A surface made largely of loops, with opposite charges scattered among tyrosines, asks a binder to cover hydrophobic groups without stranding the polar ones beside them. Such a site lies on an Arm DNA-binding domain-containing protein from Bacteroides, approached here by an antibody Fv. All structures and binding effects described are computed, not measured.

Target: MEKQLFVKLSLNFNLRSFKDESVMAIIYAVVNFNGQQFKVNTNMKVYKPNWDYRNQKAKVEPYLTKQENLNNSIANKKIIEIREKFEELKLSLFNKSIDNITQMKGLRTIDCGRRKFSIMMQHHVLR

Starting Fv: VH: EVQLVQSGAEVKKPGSSVKVSCKASGGTFSDSGISWVRQAPGQGLEWMGVIFLSEDTANYAQKFQGRVTITADESTSTAYMELSSLRSEDTAVYYCARTSISGSDRDSWGQGTLVTVSS VL: NFMLTQPHSVSESPGKTVTISCTRSSGDIGRQGVQWYQQRPGSAPTTVIYESDDRASGVPDRFSGSIDSSSNSASLTISGLKTEDEADYYCQSVDSSTKIYVFGGGTKLTVL

Predicted starting complex, target first:
């Protein structure tokens, strides 16, 4: 069993809870970083009945209107982009941890505080 | 390009059940809805229900609720419609029809299956 | 949920233009979209128009679909009418909240 690198990351997408289903819900990216949770507004919206909670995506279905399917396809494209950029960020942080492990004799580990990680998310994933 | 091929004609007695198959070839099966539509002799088209394959959910017209079951097997690209407690007025041609998100080839129809209910 | 009302029959001479109406009883017909199907005697239906105004593959451009929001209706228009256009025509729409589809009663087109 290999110890994971110094950064533990996960990403999920959830809706902001609303009672009124006639109002579009905001899609949030929920990031866990070294035991800390961040909720980041994706600036995408979906009607609550049109959210697939299991697969964490907006529904695109023959029974939805053209406008709903267009909105939901755009939201899903953004979700995919965020996932892809998040995987790139994970790999970059993993590679930095590997480099630091190789130089561990007297060198610092990757230590990325909450603020610096939020900046990396904004610049690499959410922009 | 999308073709829907249905199972053959059936003769049934009142009170029994019938299960009609609809095999799709070509196009994407998993992102579509498969509707079942019947047409009694000399009558118009009557929508019975649909299965939406990506959701794996079925919805039925109120008239058929409790008697109709629509299912699908994605591994064989086949949808099924089962109608129970058959009556003589269920004598009709039963069609499957594919509805997709977009595209002209997404609203394809099967050839129809005649189901005759007689004693 | 809702009904789609079509005239029972329409007729017109070859070369002329005919319009078949489809009026929705409740809910905005323009939002949900309308499909049009053609059925010749003894044959399965075939799709003519999907999403209100898009022609299915292989359908001549003399067939067109439109929406009139003020009357909450859809129309199928056939110009340059040909004898092979003689068929039954059905409109269809959906209630996206219940996922229930509804057919109109059908219109028999006679080409005289």
């Amino acid at each position: 069993m290999e110890k994971q690198l110094f950064v533990k990351l996960s990403l999920n997408f959830n809706l902001r809870s609303f009672k009124d289903e006639s109002v579009m819900a905001i899609i949030y990216a929920v990031v866990n970083f070294n035991g800390q949770q961040f909720k980041v507004n994706t600036n995408m919206k979906v009607y609550k009945p049109n959210w697939d909670y299991r697969n964490q995506k907006a529904k695109v279905e023959p029974y939805l209107t053209k406008q709903e399917n267009l909105n939901n396809s755009i939201a899903n494209k953004k979700i995919i982009e965020i996932r892809e950029k998040f995987e790139e960020l994970k790999l970059s942080l993993f590679n930095k941890s590997i480099d630091n492990i190789t130089q561990m004799k007297g060198l610092r580990t990757i230590d990325c505080g909450r603020r610096k990680f939020s900046i990396m998310m904004q610049h690499h994933v959410l922009r | 390009e999308v073709q829907l091929v249905q199972s053959g004609a059936e003769v049934k007695k009142p009170g029994s059940s019938v299960k009609v198959s609809c095999k799709a070839s070509g196009g994407t099966f998993s992102d579509s809805g498969i509707s079942w539509v019947r047409q009694a002799p000399g009558q118009g088209l009557e929508w019975m229900g649909v299965i939406f394959l990506s959701e794996d959910t079925a919805n039925y017209a109120q008239k058929f609720q409790g008697r109709v079951t629509i299912t699908a097997d994605e591994s064989t690209s086949t949808a099924y419609m089962e109608l129970s407690s058959l009556r003589s007025e269920d004598t009709a041609v039963y069609y499957c029809a594919r509805t997709s998100i977009s595209g002209s080839d997404r609203d394809s129809w099967g050839q129809g299956t005649l189901v005759t209910v007689s004693s | 949920n809702f009904m789609l009302t079509q005239p029972h029959s329409v007729s017109e001479s070859p070369g002329k233009t005919v319009t078949i109406s489809c009026t929705r009883s409740s809910g905005d017909i323009g939002r949900q979209g309308v499909q049009w199907y053609q059925q010749r005697p003894g044959s399965a239906p075939t799709t003519v128009i999907y999403e209100s105004d898009d022609r299915a593959s292989g359908v001549p451009d003399r067939f067109s679909g439109s929406i009139d929001s003020s009357s909450n209706s859809a129309s199928l228009t056939i110009s340059g009418l040909k004898t092979e256009d003689e068929a039954d025509y059905y409109c269809q729409s959906v209630d996206s909240s219940t996922k229930i589809y509804v057919f109109g009663g059908g219109t028999k087109l006679t080409v005289l």

Numbering is sequential along each chain. Binder residues are marked heavy or light, and unmarked residues belong to the target. Each variant is made from and compared with the reference, the best design so far.

## Light V94R

Light V94, in CDR-L3, only grazes Y63. With light V94R installed, the Fv is predicted to be a far superior binder, and it becomes the reference. The arginine lies against Y63, and light Y101 gains a hydrogen bond to the P62 backbone. The longer side chain probably covers a ring that valine hardly reaches.

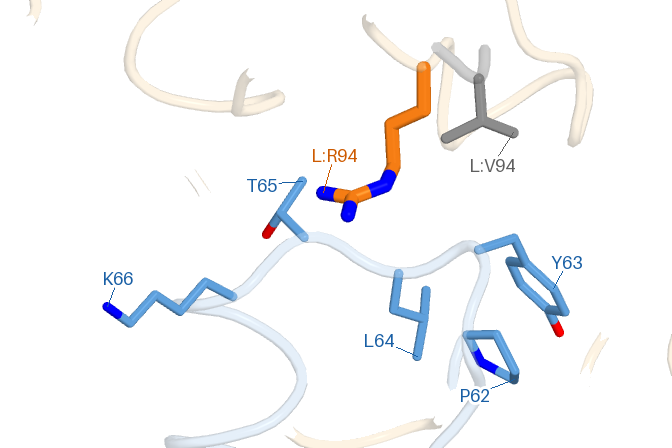
Light V94R near P62 to K66, with the old side chain gray, the new one orange and target residues blue. Only one of the repeated predictions is pictured each time, with dashes for its possible hydrogen bonds; the text follows the consensus of the predictions, so the two can differ.

## Light R31F and D54E

Light R31, in CDR-L1, touches T65 and pairs with E68, while light D54, in CDR-L2, pairs with K66. Introducing light R31F and light D54E sharply lowers predicted affinity. The ring meets Y47, Q67, E68 and N71, and the K66 salt bridge survives. However, the Fv shifts and loses CDR-H2 contacts with E61 and P62, which may compound the loss of the E68 pairing.

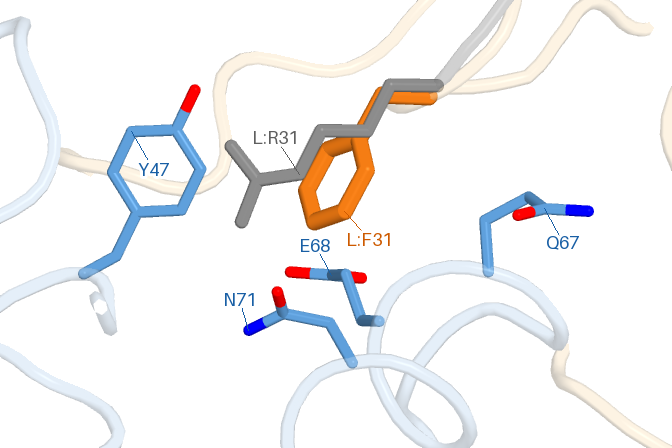
Light R31F among Y47, Q67, E68 and N71, with the old binder overlaid on the new pose.

## Light R31F

Alone, light R31F again removes the arginine beside T65 and E68. In the model, this variant performs worse than the reference. The ring also reaches M24, but the same CDR-H2 contacts disappear. The milder loss suggests that light D54E carries a cost of its own in the double mutant.

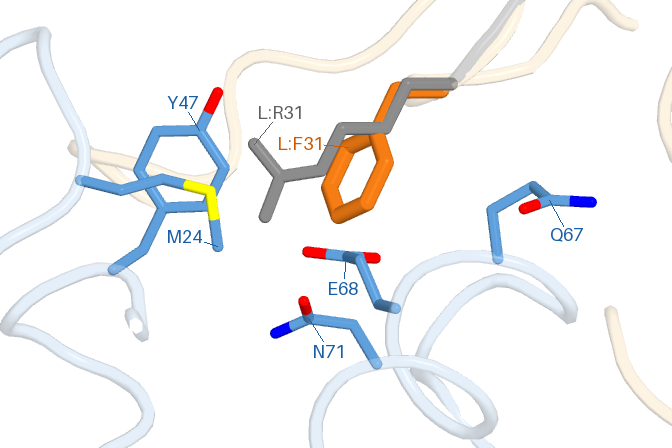
Light R31F among M24, Y47, Q67, E68 and N71, with the old binder overlaid on the new pose.

## Heavy I101R

Heavy I101, in CDR-H3, rests on V60, E61 and P62. Heavy I101R is predicted to be affinity-lowering. Arginine makes a backbone hydrogen bond with N69 but packs only against V60, so the branched hydrocarbon probably fits this loop better.

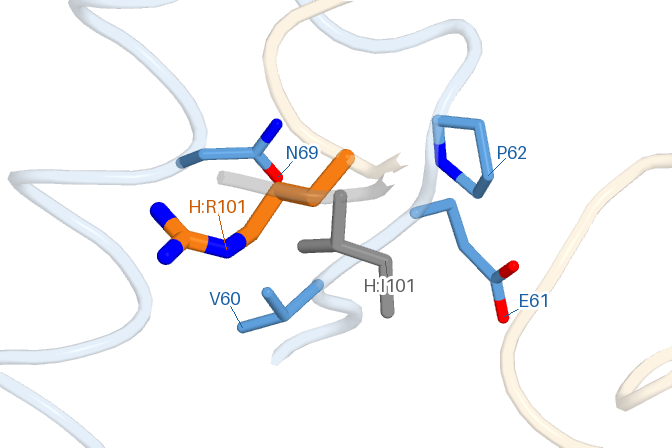
Heavy I101R beside V60, E61, P62 and N69.

## Light K99Q

Light K99, in CDR-L3, lies against Y63. Given light K99Q, the Fv is expected to bind much less readily. No reliable binding geometry emerges, so contacts cannot explain the loss.

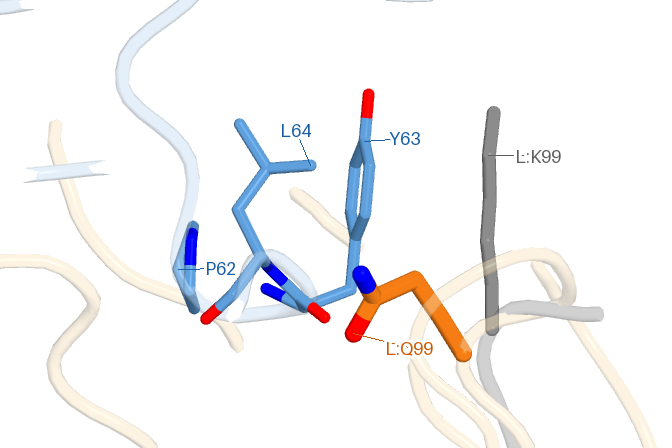
Light K99Q placed on the earlier pose, near P62, Y63 and L64.

## Light D54W and K99F

Light D54W replaces an acid paired with K66, and light K99F replaces the lysine on Y63. Predicted affinity declines steeply. The model cannot place this variant with confidence, and neither mutation can be blamed separately.

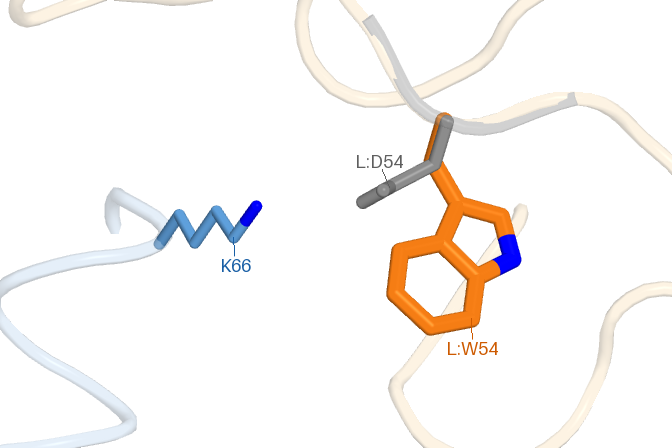
Light D54W placed on the earlier pose, near K66.

## Light R31F and E51D

Light R31F removes the E68 salt bridge, while light E51D shortens a CDR-L2 acid resting on K66. With both installed, the Fv is modelled as a superior binder and becomes the reference.

The ring settles among M24, Y47, Q67, E68 and N71, and its backbone hydrogen-bonds to T65 and Q67. The aspartate holds K66 through a salt bridge and backbone hydrogen bonds. The pose shifts, giving up CDR-H2 contacts but bringing heavy I101 onto Y63, L64 and T65. Since light R31F alone is unfavorable, light E51D makes the difference here, probably because a shorter acid suits the shifted position.

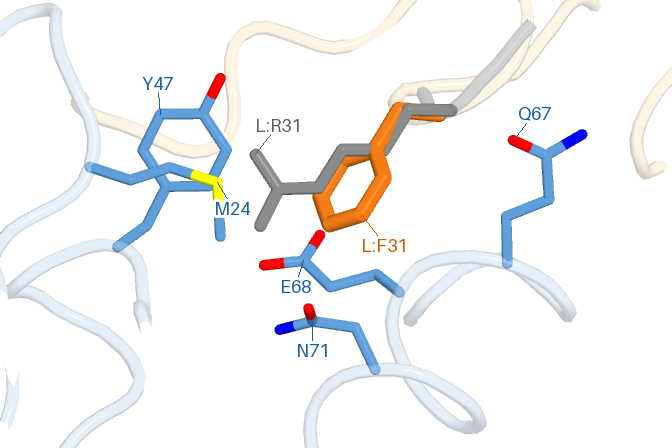
Light R31F among M24, Y47, Q67, E68 and N71, with the old binder overlaid on the new pose.

## Light D51W

Light D51W replaces the aspartate that touches T65 and grips K66. The variant performs far worse than the reference in the model. Tryptophan lies on L64 and T65 without bonding to K66, and the heavy chain returns toward its earlier contacts. Lost charge and added bulk may both contribute.

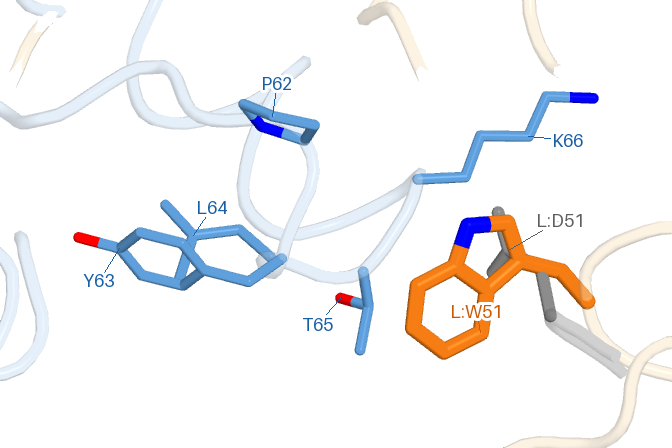
Light D51W beside P62 to K66.

## Heavy I101T and light F31R

Heavy I101T shrinks the side chain on Y63, L64 and T65, while light F31R removes the ring beside M24 and Y47. The pair is predicted to be strongly affinity-lowering. Arginine regains E68, threonine sits on V60, E61 and P62, and light D51 loses contacts. The Fv apparently slips toward its original pose.

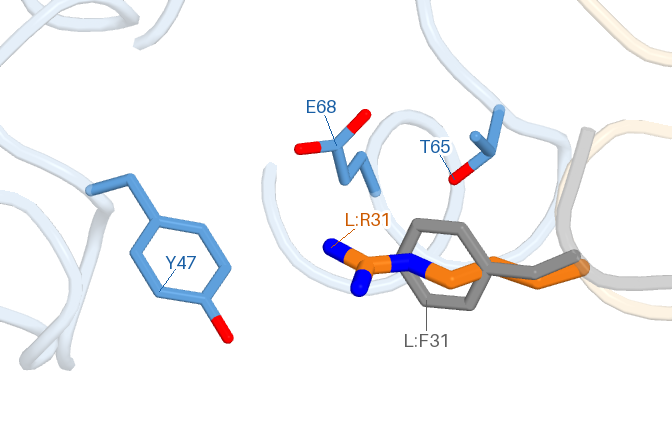
Light F31R near Y47, T65 and E68, with the old binder overlaid on the new pose.

## Light F31R and G33D

Light F31R removes the same ring, and light G33D replaces a glycine that skims T65. The Fv is now expected to bind much less readily. Arginine hydrogen-bonds to Y47 and aspartate to the K66 backbone, but heavy I101 leaves Y63 and L64 as the pose moves. The new bonds seem a poor exchange for the lost packing.

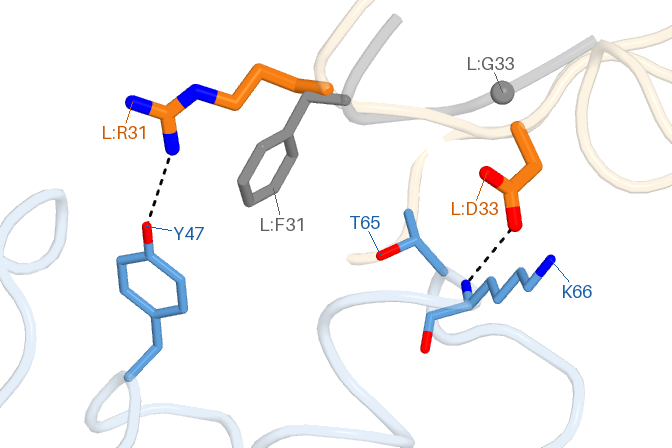
Light F31R and light G33D near Y47, T65 and K66, with the old binder overlaid on the new pose.

## Light D51W and S96K

Light D51W removes an acid gripping K66, and light S96K replaces a serine that touches Y47 and hydrogen-bonds to E68. Computed affinity declines sharply, and no dependable pose emerges. The tryptophan is already damaging alone, so the lysine's share is unknown.

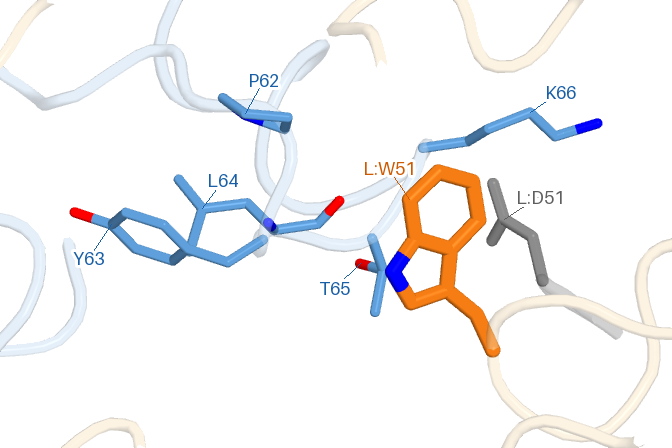
Light D51W near P62 to K66.

## Heavy S54T and light D51E

Heavy S54 brushes E61 and Y63, while light D51 holds K66. With heavy S54T and light D51E installed, the Fv is predicted to be a far inferior binder. Threonine stays peripheral. Glutamate still bonds to the K66 backbone, but both it and light D53 lose their salt bridges to that lysine. Side-chain length therefore seems to matter even when charge is conserved.

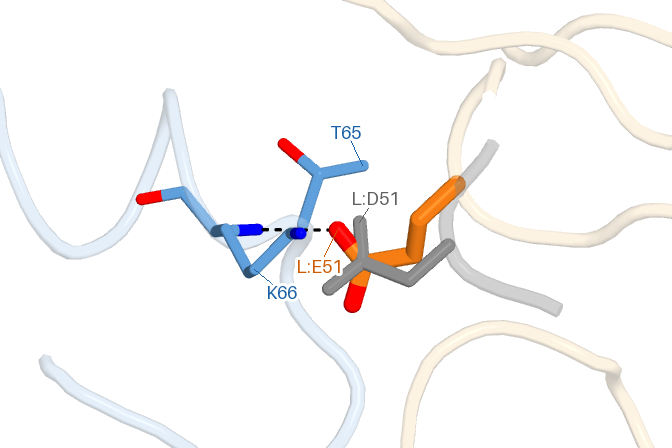
Light D51E beside T65 and K66.

## Heavy I101K and light S96L

Heavy I101 covers Y63, L64 and T65, and light S96 meets Y47 and E68. Introducing heavy I101K and light S96L greatly lowers modelled affinity. Lysine retains only Y63, and leucine keeps Y47 but cannot hydrogen-bond to E68. Heavy E55 also loses a salt bridge to K59, and a new one between light R94 and E68 apparently fails to compensate.

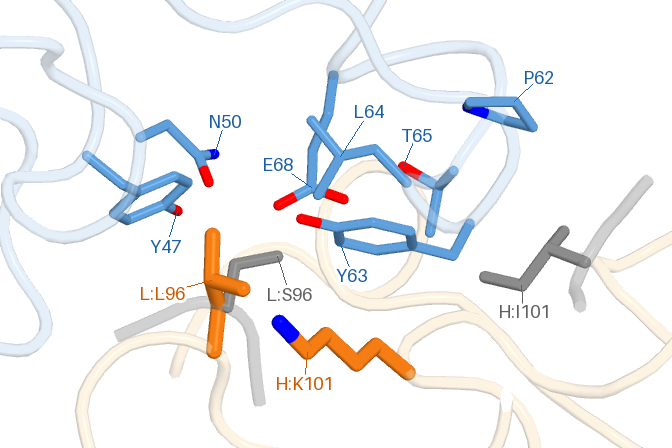
Light S96L and heavy I101K near Y47, Y63, L64, T65 and E68.

## Light K99Q and I100T

Light K99 now touches P49 and lies near the like-charged K59, while light I100 has no persistent target contact. With light K99Q and light I100T, the variant is predicted to perform better than the reference, and replaces it. Glutamine keeps P49, and threonine makes no lasting contact. Relief of repulsion is plausible, but light K99Q alone is strongly unfavorable in the earlier reference, so the gain may depend on the shifted pose, the threonine or both.

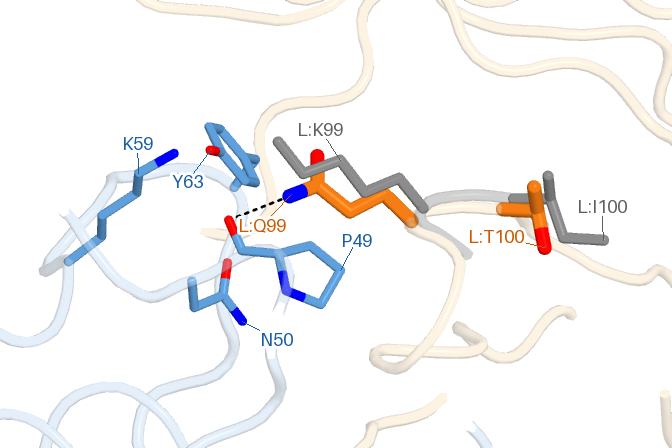
Light K99Q and light I100T with P49, N50, K59 and Y63.

## Light G33H and R94V

Light G33H enlarges the glycine near T65, and light R94V removes the arginine on Y63. The Fv is expected to bind far less readily, and its placement becomes uncertain. Undoing the earlier gain from arginine is a likely cause, though histidine may also crowd the interface.

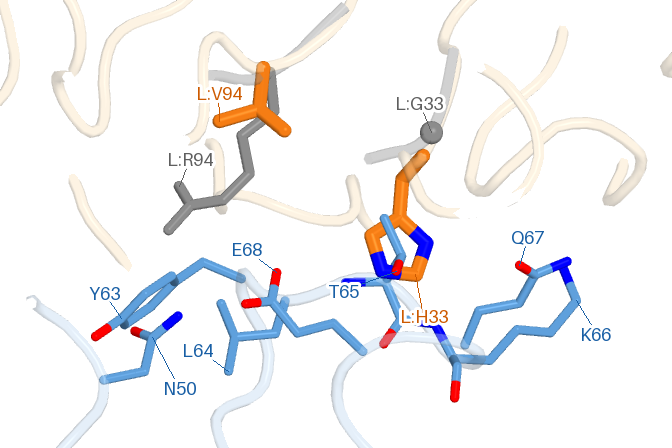
Light G33H and light R94V placed on the earlier pose, near N50 and Y63 to E68.

## Heavy E55F and light G30Q

Heavy E55, in CDR-H2, pairs with K59 and hydrogen-bonds to Y63, although it lies near E61. Light G30 grazes Q67. With heavy E55F and light G30Q, predicted affinity declines steeply. Phenylalanine contacts K59, E61 and Y63 without polar bonds, and glutamine scarcely reaches Q67. The salt bridge from light D51 to K66 also disappears, so lost charge pairing may explain the result.

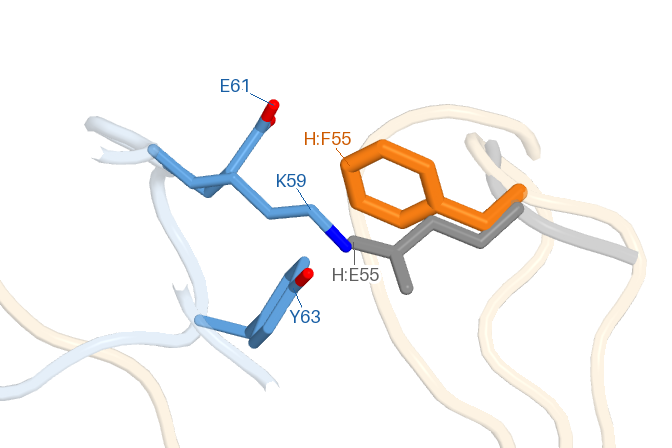
Heavy E55F beside K59, E61 and Y63.

## Heavy E55D and light D51E

Heavy E55D shortens the acid at K59 and Y63, while light D51E lengthens the one at K66. With both installed, the Fv is modelled as a far inferior binder. Heavy D55 keeps its polar partners, but K66 loses its salt bridges to light positions 51 and 53, and light F31 loses its backbone hydrogen bonds. The glutamate is again the likelier cause, though it is not isolated here.

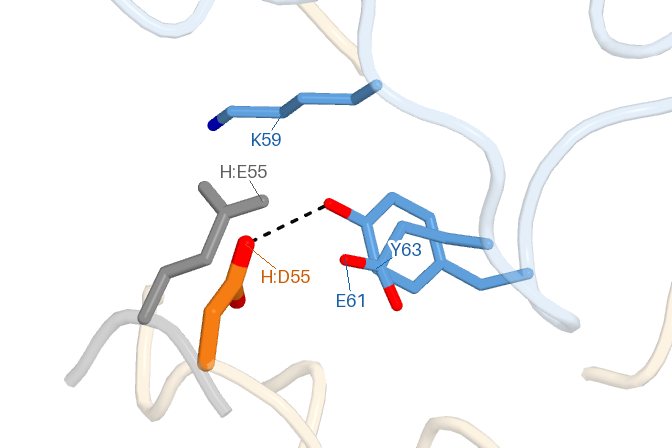
Heavy E55D beside K59, E61 and Y63.

## What the site favors

The best design carries the light-chain mutations R31F, E51D, V94R, K99Q and I100T. It is predicted to bind far better than the starting Fv, with moderate confidence in the modelled interface.

Final Fv: VH: EVQLVQSGAEVKKPGSSVKVSCKASGGTFSDSGISWVRQAPGQGLEWMGVIFLSEDTANYAQKFQGRVTITADESTSTAYMELSSLRSEDTAVYYCARTSISGSDRDSWGQGTLVTVSS VL: NFMLTQPHSVSESPGKTVTISCTRSSGDIGFQGVQWYQQRPGSAPTTVIYDSDDRASGVPDRFSGSIDSSSNSASLTISGLKTEDEADYYCQSRDSSTQTYVFGGGTKLTVL

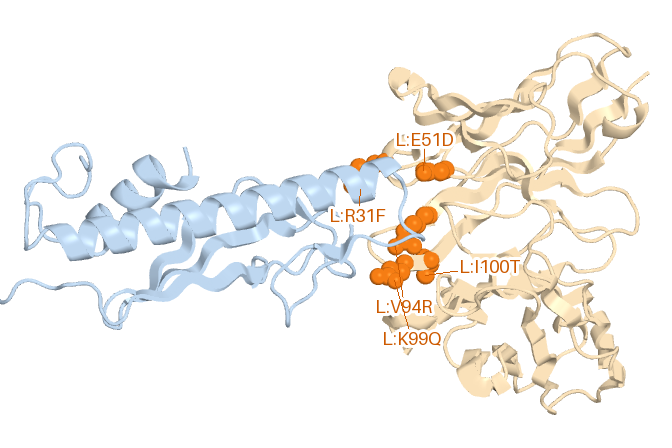
The final complex, with the target pale blue, the binder pale orange and mutated side chains as orange spheres.

The predictions favor a binder that holds the stretch from P62 to E68 with both chains. They prefer a long arginine at light 94 against Y63, and a branched hydrophobe at heavy 101 along Y63, L64 and T65. Phenylalanine at light 31 suits the patch around M24 and Y47 when accompanied by aspartate at light 51, which joins light D53 and light D54 around K66.

Paired mutations give weaker support to an acid at heavy 55 for K59 and Y63, a small hydrogen-bonding residue at light 96 for E68, and a neutral glutamine at light 99 together with light T100. The predictions disfavor longer or bulkier side chains at light 51, positive charge at heavy 101, and aromatic rings in place of the lysine-binding acids. Because the pose can move, each preference is best judged alongside the other residues present.